# Designing a nanobody against a Roseibacillus four helix bundle protein

The target is a four helix bundle protein from Roseibacillus.

Target sequence: MAKGTQYELQERTYQFAVSVRRVLSEEDLPPVCWEDSKQLLRSSGSVGANYIEANDSLSQRDKIYRMRVARKEASESRHWARLLSQTLPASLRDEMATIEDEADQLARILTTIVKKLPPAE

Starting nanobody, numbered sequentially along the chain: QVQLVETGGGLVQAGGSLRLSCATSGFTSSDYFMGWYRQAPGKERELVASIIFGISIYYADSVKGRFTISRDNAKNTISLEMNSLKPDDTAVYYCNIKTYGRGGSSNWGQGTQVTVSS

This is the structural model for those sequences.
Amino acid sequence: MAKGTQYELQERTYQFAVSVRRVLSEEDLPPVCWEDSKQLLRSSGSVGANYIEANDSLSQRDKIYRMRVARKEASESRHWARLLSQTLPASLRDEMATIEDEADQLARILTTIVKKLPPAE
Amino acid sequence: QVQLVETGGGLVQAGGSLRLSCATSGFTSSDYFMGWYRQAPGKERELVASIIFGISIYYADSVKGRFTISRDNAKNTISLEMNSLKPDDTAVYYCNIKTYGRGGSSNWGQGTQVTVSS
Repeated sequence: MAKGTQYELQERTYQFAVSVRRVLSEEDLPPVCWEDSKQLLRSSGSVGANYIEANDSLSQRDKIYRMRVARKEASESRHWARLLSQTLPASLRDEMATIEDEADQLARILTTIVKKLPPAE
Repeated sequence: QVQLVETGGGLVQAGGSLRLSCATSGFTSSDYFMGWYRQAPGKERELVASIIFGISIYYADSVKGRFTISRDNAKNTISLEMNSLKPDDTAVYYCNIKTYGRGGSSNWGQGTQVTVSS
């Protein structure tokens, strides 16, 4: 992956996490949404964190591991966003659907990156 | 319902620092959101920084890297450390707690004025 593309994806994962936090800050969250919201907050932050760690890794084995974790966290974020779309106030549901779609796109991108990584020795 | 008192504002030169404090009457397990907002003349009130569920932190892009939100449970306070202040940070700053159920999050204090001179 070219250097410019790595920076662009890093920023995109950061903005993804920010969008989750902004949407969950907009209105009161009924208690039924709280546990799923906590999970989404954790997983959405972890996508970028693990992507950064993969890019900073000193070994190919750790790079592959961290990139797989980043993909897993993106897929998990999609799952929590999908659940929240069922329980959030109607006013937030379109924004949560946008979050779900971005999580899906990030998971697809990270899947492709993982498939293209050289194998560990 | 929840009483919030902001302090720590003032006049400061660009590049300077201020620490805002928000005294609360106490935190409860229903308090899931704690945030700082600001409102400049002629603009809408905007979220600057927040703590969600006690652990997830948000910063607006305009303050990222310069402002730090924190919570002190022993003192029942929420703080905003503001460094590298710019004239564009001039606003009235308000703290807010969102609580599910009775009381809601509509309580706003008088706010504290921050003025950053160029």

All structures and binding effects described here are predicted by computation, and none has been measured in a laboratory.

## CDR1 and the aromatic contacts

Design 1 makes the mutation Y32G in CDR1. The binder's Tyr32 lies against target Leu29 and Trp34 and hydrogen bonds to the backbone of Glu27 and Leu29, in a loop between helices. By the model, the variant is less likely to bind than the starting nanobody, which remains the best design so far. No reliable binding position emerges, probably because glycine supplies neither a ring for packing nor a hydroxyl for hydrogen bonding.

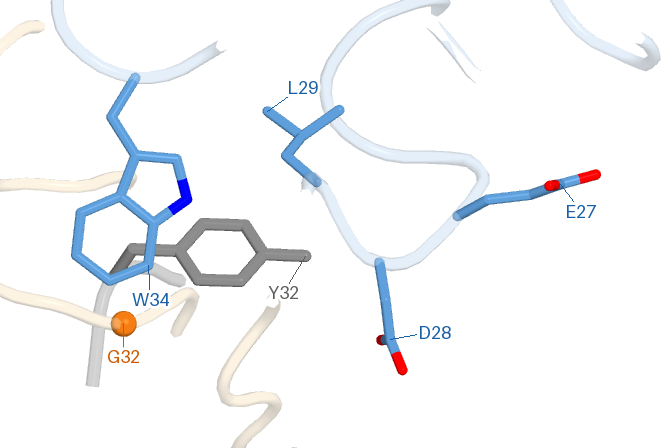
Y32G overlaid on the earlier pose, with the old side chain gray, the new residue orange, and target Glu27, Asp28, Leu29 and Trp34 blue. These views use one predicted model apiece and draw its polar contacts as dashes; some don't hold up in repeat predictions, and the text doesn't count them.

Design 2 combines S50D+Y58F+Y100D. In CDR2, Ser50 grazes target Ser25 and Tyr58 rests on Val18 and Arg21, while Tyr100 in CDR3 covers target Pro30, Pro31 and Trp34. Predicted binding becomes far less likely, and the mutations are dropped. The model cannot place this variant with confidence. Two new carboxylates may suit a surface with acidic and nonpolar patches poorly, but the three effects cannot be separated.

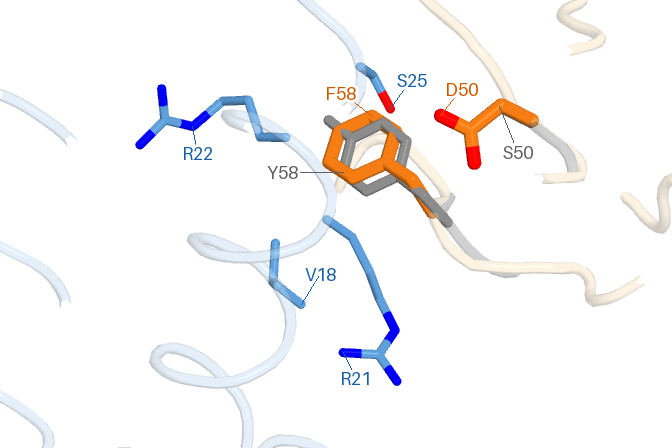
Y58F and S50D overlaid on the earlier pose, near target Val18, Arg21, Arg22 and Ser25.

Design 3 introduces S29F at a CDR1 serine with no lasting contact to the target. The model finds it more likely to bind, and it becomes the best design so far. The binder's Phe29 makes no consistent contact either, so the contacts do not explain the gain.

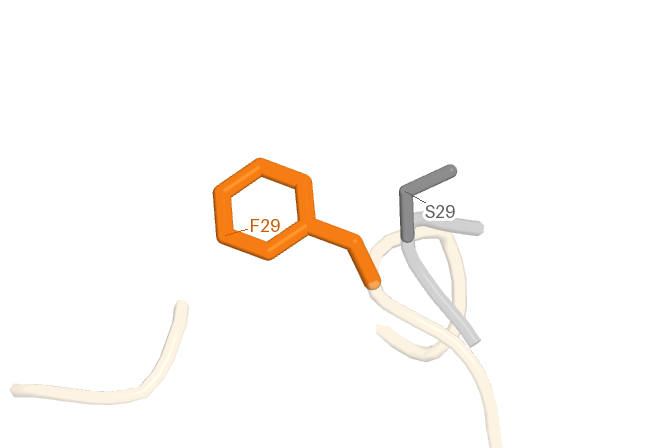
S29F, with no target residue near enough to draw.

Design 4 adds S30T+Y32Q+Y100T. The binder's Ser30 brushes target Trp34, and its Tyr100 covers Pro30, Pro31 and Trp34. Its Tyr32 meets target Asp28, Leu29 and Trp34 and bonds to the Leu29 backbone. This design is far less likely to bind in the model and is set aside. Its placement is uncertain, plausibly because two rings around target Trp34 give way to smaller polar groups at once.

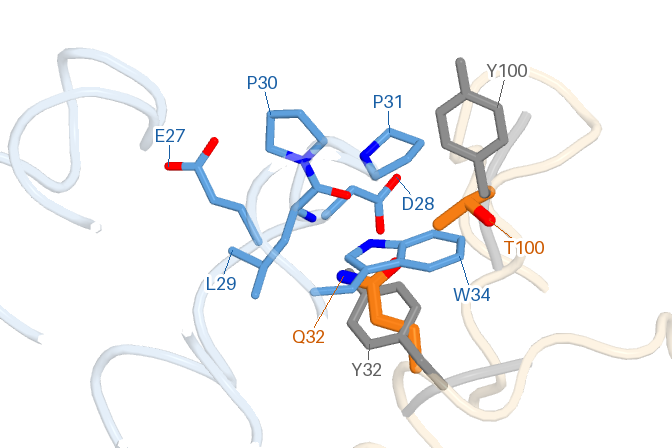
Y32Q and Y100T beside target Glu27 through Pro31 and Trp34.

Design 5 carries Y32F+F53Y+S105V. The binder's Tyr32 holds the same loop contacts, its Phe53 in CDR2 sits against target Trp34, Ser37, Lys38 and Leu41, and its Ser105 in CDR3 skims Asp28. The computed chance of binding falls steeply, so none of these is kept. No dependable pose is found. Both rings survive, which suggests that hydroxyl placement matters, though any of the mutations could be responsible.

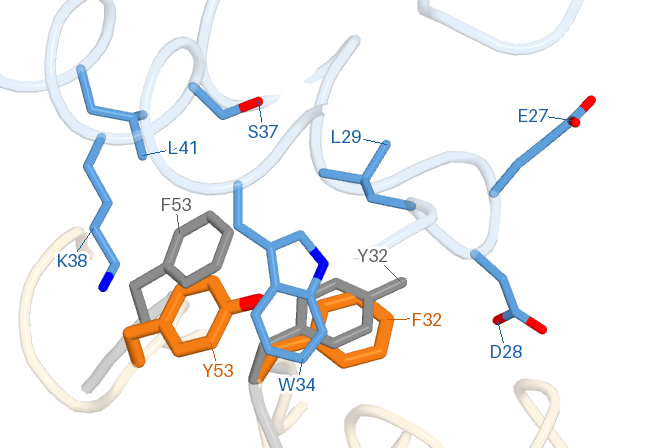
F53Y and Y32F overlaid on the earlier pose, near target Leu29, Trp34, Ser37, Lys38 and Leu41.

## CDR3 at the target's loop

Design 6 makes K98R, at a CDR3 lysine that hydrogen bonds to the backbone of target Ser25 and Glu26. By the model it is far more likely to bind, and K98R joins S29F in the best design so far. Arg98 bonds to the backbone of target Ser25 and Glu27, lies along Glu27 and Asp28, and forms a salt bridge with Asp28. Its broad guanidinium group probably suits this acidic loop because it can engage backbone carbonyls and a carboxylate together. The gain comes even though binder Ile52 loses target Leu41 and framework Lys64 loses target Tyr14.

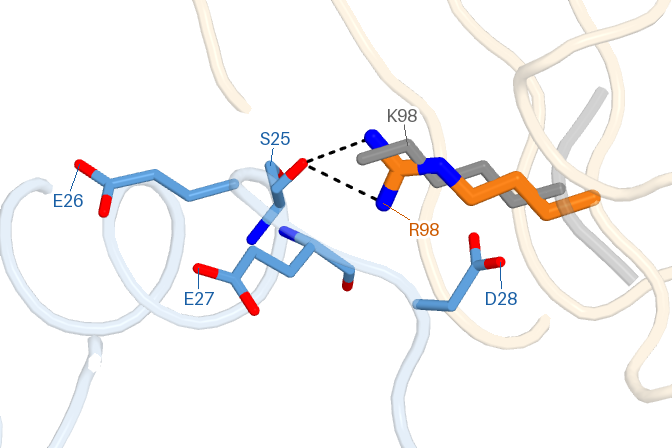
K98R with target Ser25, Glu26, Glu27 and Asp28.

## CDR2 along the helices

Design 7 applies Y58D, replacing a binder ring that spans Val18, Arg21 and Arg22 on a target helix. The model rates binding far less likely, and Tyr58 stays. The variant has no trustworthy pose. Aspartate might seem a natural partner for two arginines, but this site apparently needs a broad surface against the valine and the arginines' long side chains.

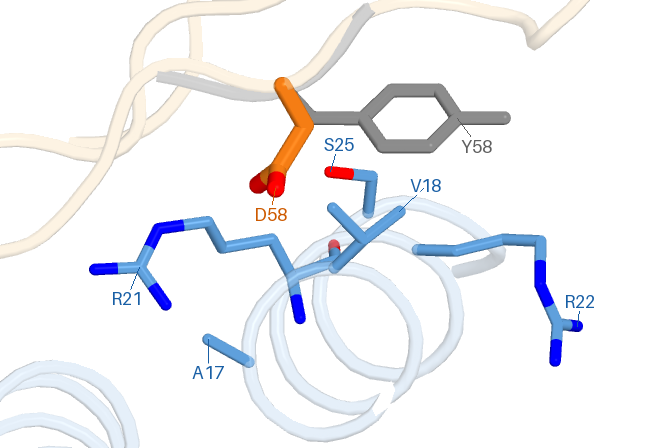
Y58D overlaid on the earlier pose, near target Val18, Arg21 and Arg22.

Design 8 makes I55E at a CDR2 position with no persistent target contact. It is about as likely to bind as the best design so far, by the model, and is not carried forward. Glu55 also stays clear of the target, which may explain why the charge is tolerated. Binder Phe53 loses touch with target Leu29 at no evident cost.

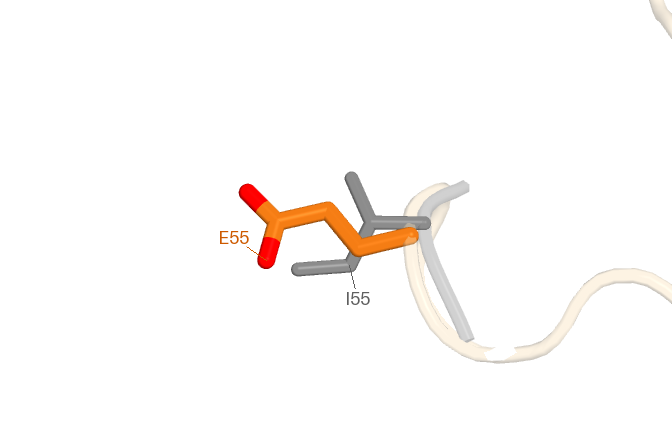
I55E, with no target residue within drawing range.

Design 9 introduces I52Y, where the binder's isoleucine leans on target Arg21. Binding is predicted to be far less likely, and the mutation is discarded. Tyr52 reaches target Leu24, Leu29 and Ser37 and hydrogen bonds to Ser37, while binder Ile57 and Lys64 gain contacts with target Leu41 and Tyr14, respectively. However, the neighboring Phe53 loses target Leu29, Ser37 and Leu41. The bulky tyrosine seems to win its contacts by crowding out a more valuable ring.

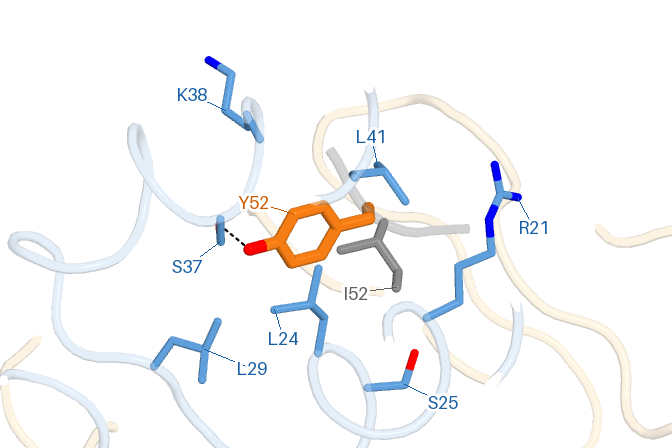
I52Y among target Arg21, Leu24, Leu29, Ser37 and Leu41.

## The surface around target Leu29, Trp34 and Leu41

Design 10 combines S30N+Y32L+F53L. The binder's Ser30 grazes target Trp34, its Tyr32 contacts Leu29 and Trp34 and bonds to the Leu29 backbone, and its Phe53 touches Leu29, Trp34, Ser37, Lys38 and Leu41. The model judges this design far less likely to bind, and it is dropped. Asn30 and Leu32 make no lasting contact, Leu53 misses target Leu41, and binder Arg98 and Tyr100 each lose part of their hold. New contacts, including a salt bridge from binder Asp31 to target Lys38, do not compensate. The leucines may be too short to replace the rings.

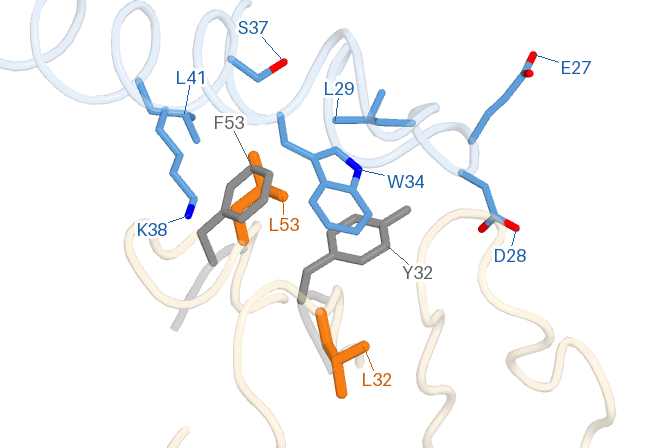
F53L and Y32L with target Leu29, Trp34, Ser37, Lys38 and Leu41.

Design 11 carries Y32S+F53Y+Y100F. Binder Tyr32 and Phe53 begin with the contacts just described, and Tyr100 covers target Pro30, Pro31 and Trp34. The modelled likelihood of binding drops sharply, leaving the best design so far unchanged. No convincing pose results. Losing the ring at position 32 is a plausible cause, as with Y32G, but the other mutations may contribute.

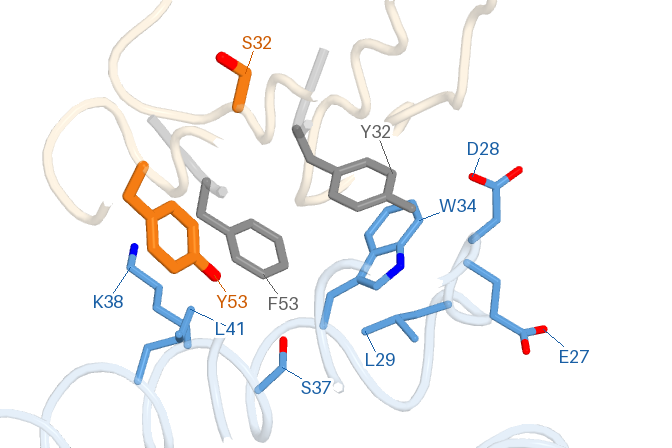
F53Y and Y32S with target Leu29, Trp34, Ser37, Lys38 and Leu41.

Design 12 makes S30D+I52L+Y100Q. Beforehand, the binder's Ser30 just reaches target Trp34, its Ile52 meets Arg21, and its Tyr100 covers Pro30, Pro31 and Trp34. The result is more likely to bind, by the model, and all three mutations enter the best design so far. Leu52 contacts target Arg21, Leu24 and Leu41. Asp30 has no stable contact, Gln100 keeps only target Pro31, and Phe53 loses target Leu29. Leucine, which branches farther from the backbone than isoleucine, may fit the nonpolar patch better, although no design tests it alone.

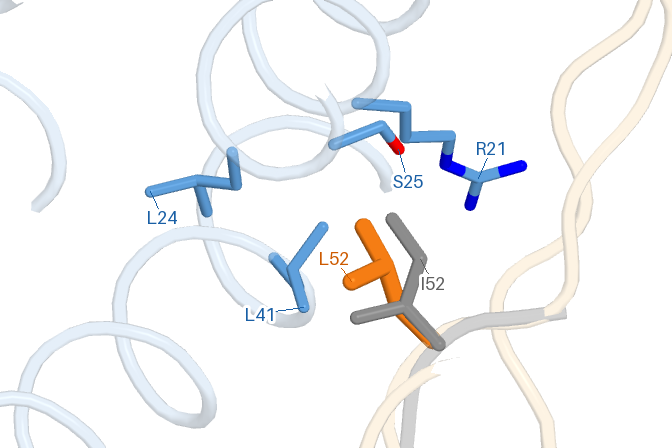
I52L with target Arg21, Leu24, Ser25 and Leu41.

Design 13 makes Y32F alone, removing the hydroxyl from the binder tyrosine that rests on target Leu29 and Trp34 and bonds to the Leu29 backbone. The model considers it less likely to bind, so Tyr32 is retained. Phe32 still lies against both residues and also touches target Asp28, but the hydrogen bond is gone. That bond therefore appears to add something that packing cannot replace.

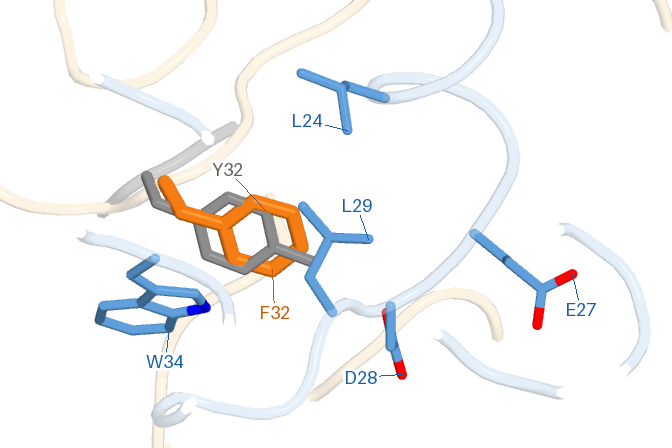
Y32F with target Leu24, Glu27, Asp28, Leu29 and Trp34.

Design 14 makes F53Y alone, adding a hydroxyl to the binder ring set against target Trp34, Ser37, Lys38 and Leu41. Predicted binding is far less likely, and Phe53 stays. Tyr53 hydrogen bonds to target Ser37 and the Trp34 backbone, but now packs only against Lys38 and Leu41. Burying a hydroxyl strips it of water, and here the new bonds probably fail to repay that cost and the lost packing.

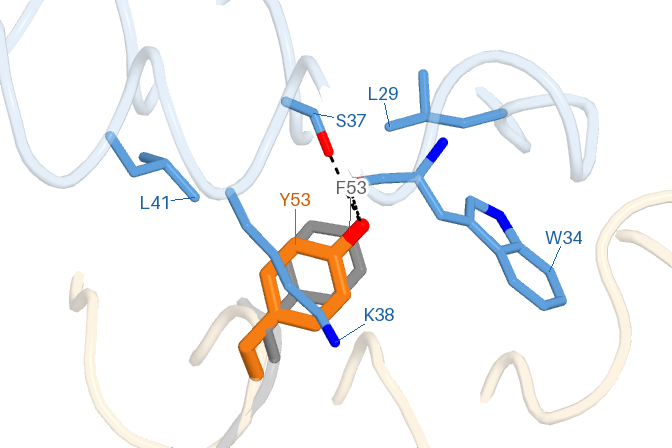
F53Y with target Leu29, Trp34, Ser37, Lys38 and Leu41.

## Small residues in CDR2 and CDR3

Design 15 combines Y32V+S56L+G104H. Binder Tyr32 holds target Leu29 and Trp34, Ser56 in CDR2 touches target Leu41, and Gly104 in CDR3 skims target Asp28. By the model, this design is far less likely to bind, and it is not kept. The nanobody adopts a different pose, with Leu56 on target Leu24 and Leu41 and no lasting contact from Val32 or His104. Losing Tyr32 may release the original orientation, or the larger leucine may favor another.

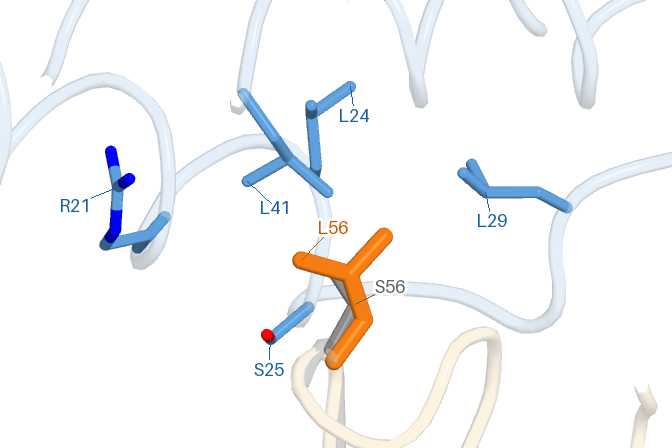
S56L with the old binder overlaid on the new pose, near target Arg21, Leu24, Leu29 and Leu41.

Design 16 introduces S50I at a CDR2 serine that now hydrogen bonds to target Ser25. Binding becomes far less likely in the model, so the serine remains. Ile50 touches Ser25 without the bond, and its neighbors rearrange: binder Tyr32 loses its packing against target Leu29, Phe33 shifts from target Ser25 to Leu29, and Leu52 trades target Leu24 for Ser25. A bulky nonpolar group seems to both remove a polar contact and disturb the surrounding fit.

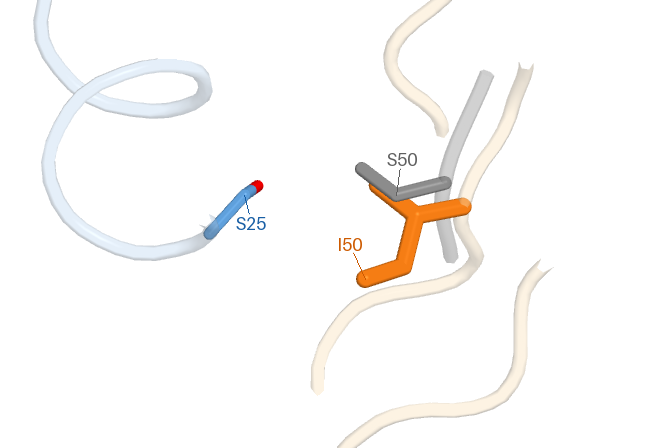
S50I beside target Ser25.

Design 17 makes G104P, where the binder's glycine lightly touches target Asp28. The predicted likelihood of binding is essentially unchanged, and the mutation is not adopted. Pro104 makes the same faint contact, and binder Gln100 gains one with target Trp34. This part of CDR3 apparently tolerates a stiffer backbone without benefiting from it.

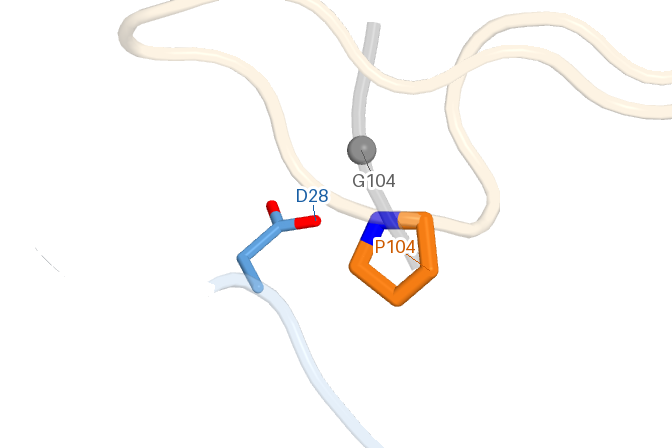
G104P beside target Asp28.

## The whole interface

The best design overall is design 12, which carries S29F+S30D+I52L+K98R+Y100Q. The model places it confidently on the target and finds it far more likely to bind than the starting nanobody.

Final sequence: QVQLVETGGGLVQAGGSLRLSCATSGFTFDDYFMGWYRQAPGKERELVASILFGISIYYADSVKGRFTISRDNAKNTISLEMNSLKPDDTAVYYCNIRTQGRGGSSNWGQGTQVTVSS

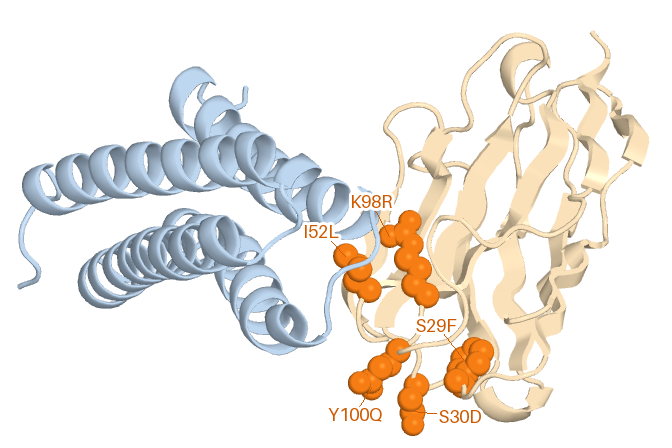
The final complex, with the target pale blue, the binder pale orange and side chains that differ from the start as orange spheres.

The predictions favor a binder that grips the target's loop with polar groups and covers the adjoining helices with nonpolar surface. At the loop, they favor arginine at binder position 98 for the backbone and Asp28, and tyrosine at 32, with its ring on target Leu29 and Trp34 and its hydroxyl available to the backbone. On the helices, they favor phenylalanine at 53 between target Trp34 and Leu41, a ring such as tyrosine at 58 over target Val18, Arg21 and Arg22, and a small, neutral hydrogen bonding residue at 50 opposite target Ser25. Position 52 appears to suit a medium aliphatic side chain, although leucine is supported only in combination.

Binder position 100 need not be aromatic, positions 55 and 104 tolerate the single mutations tried, and Phe29 helps for reasons the contacts do not reveal. The predictions argue against shrinking Tyr32 or removing its hydroxyl, adding a hydroxyl to Phe53, placing aspartate at 58, and adding bulk at 50 or 52, where new contacts come at the expense of established ones.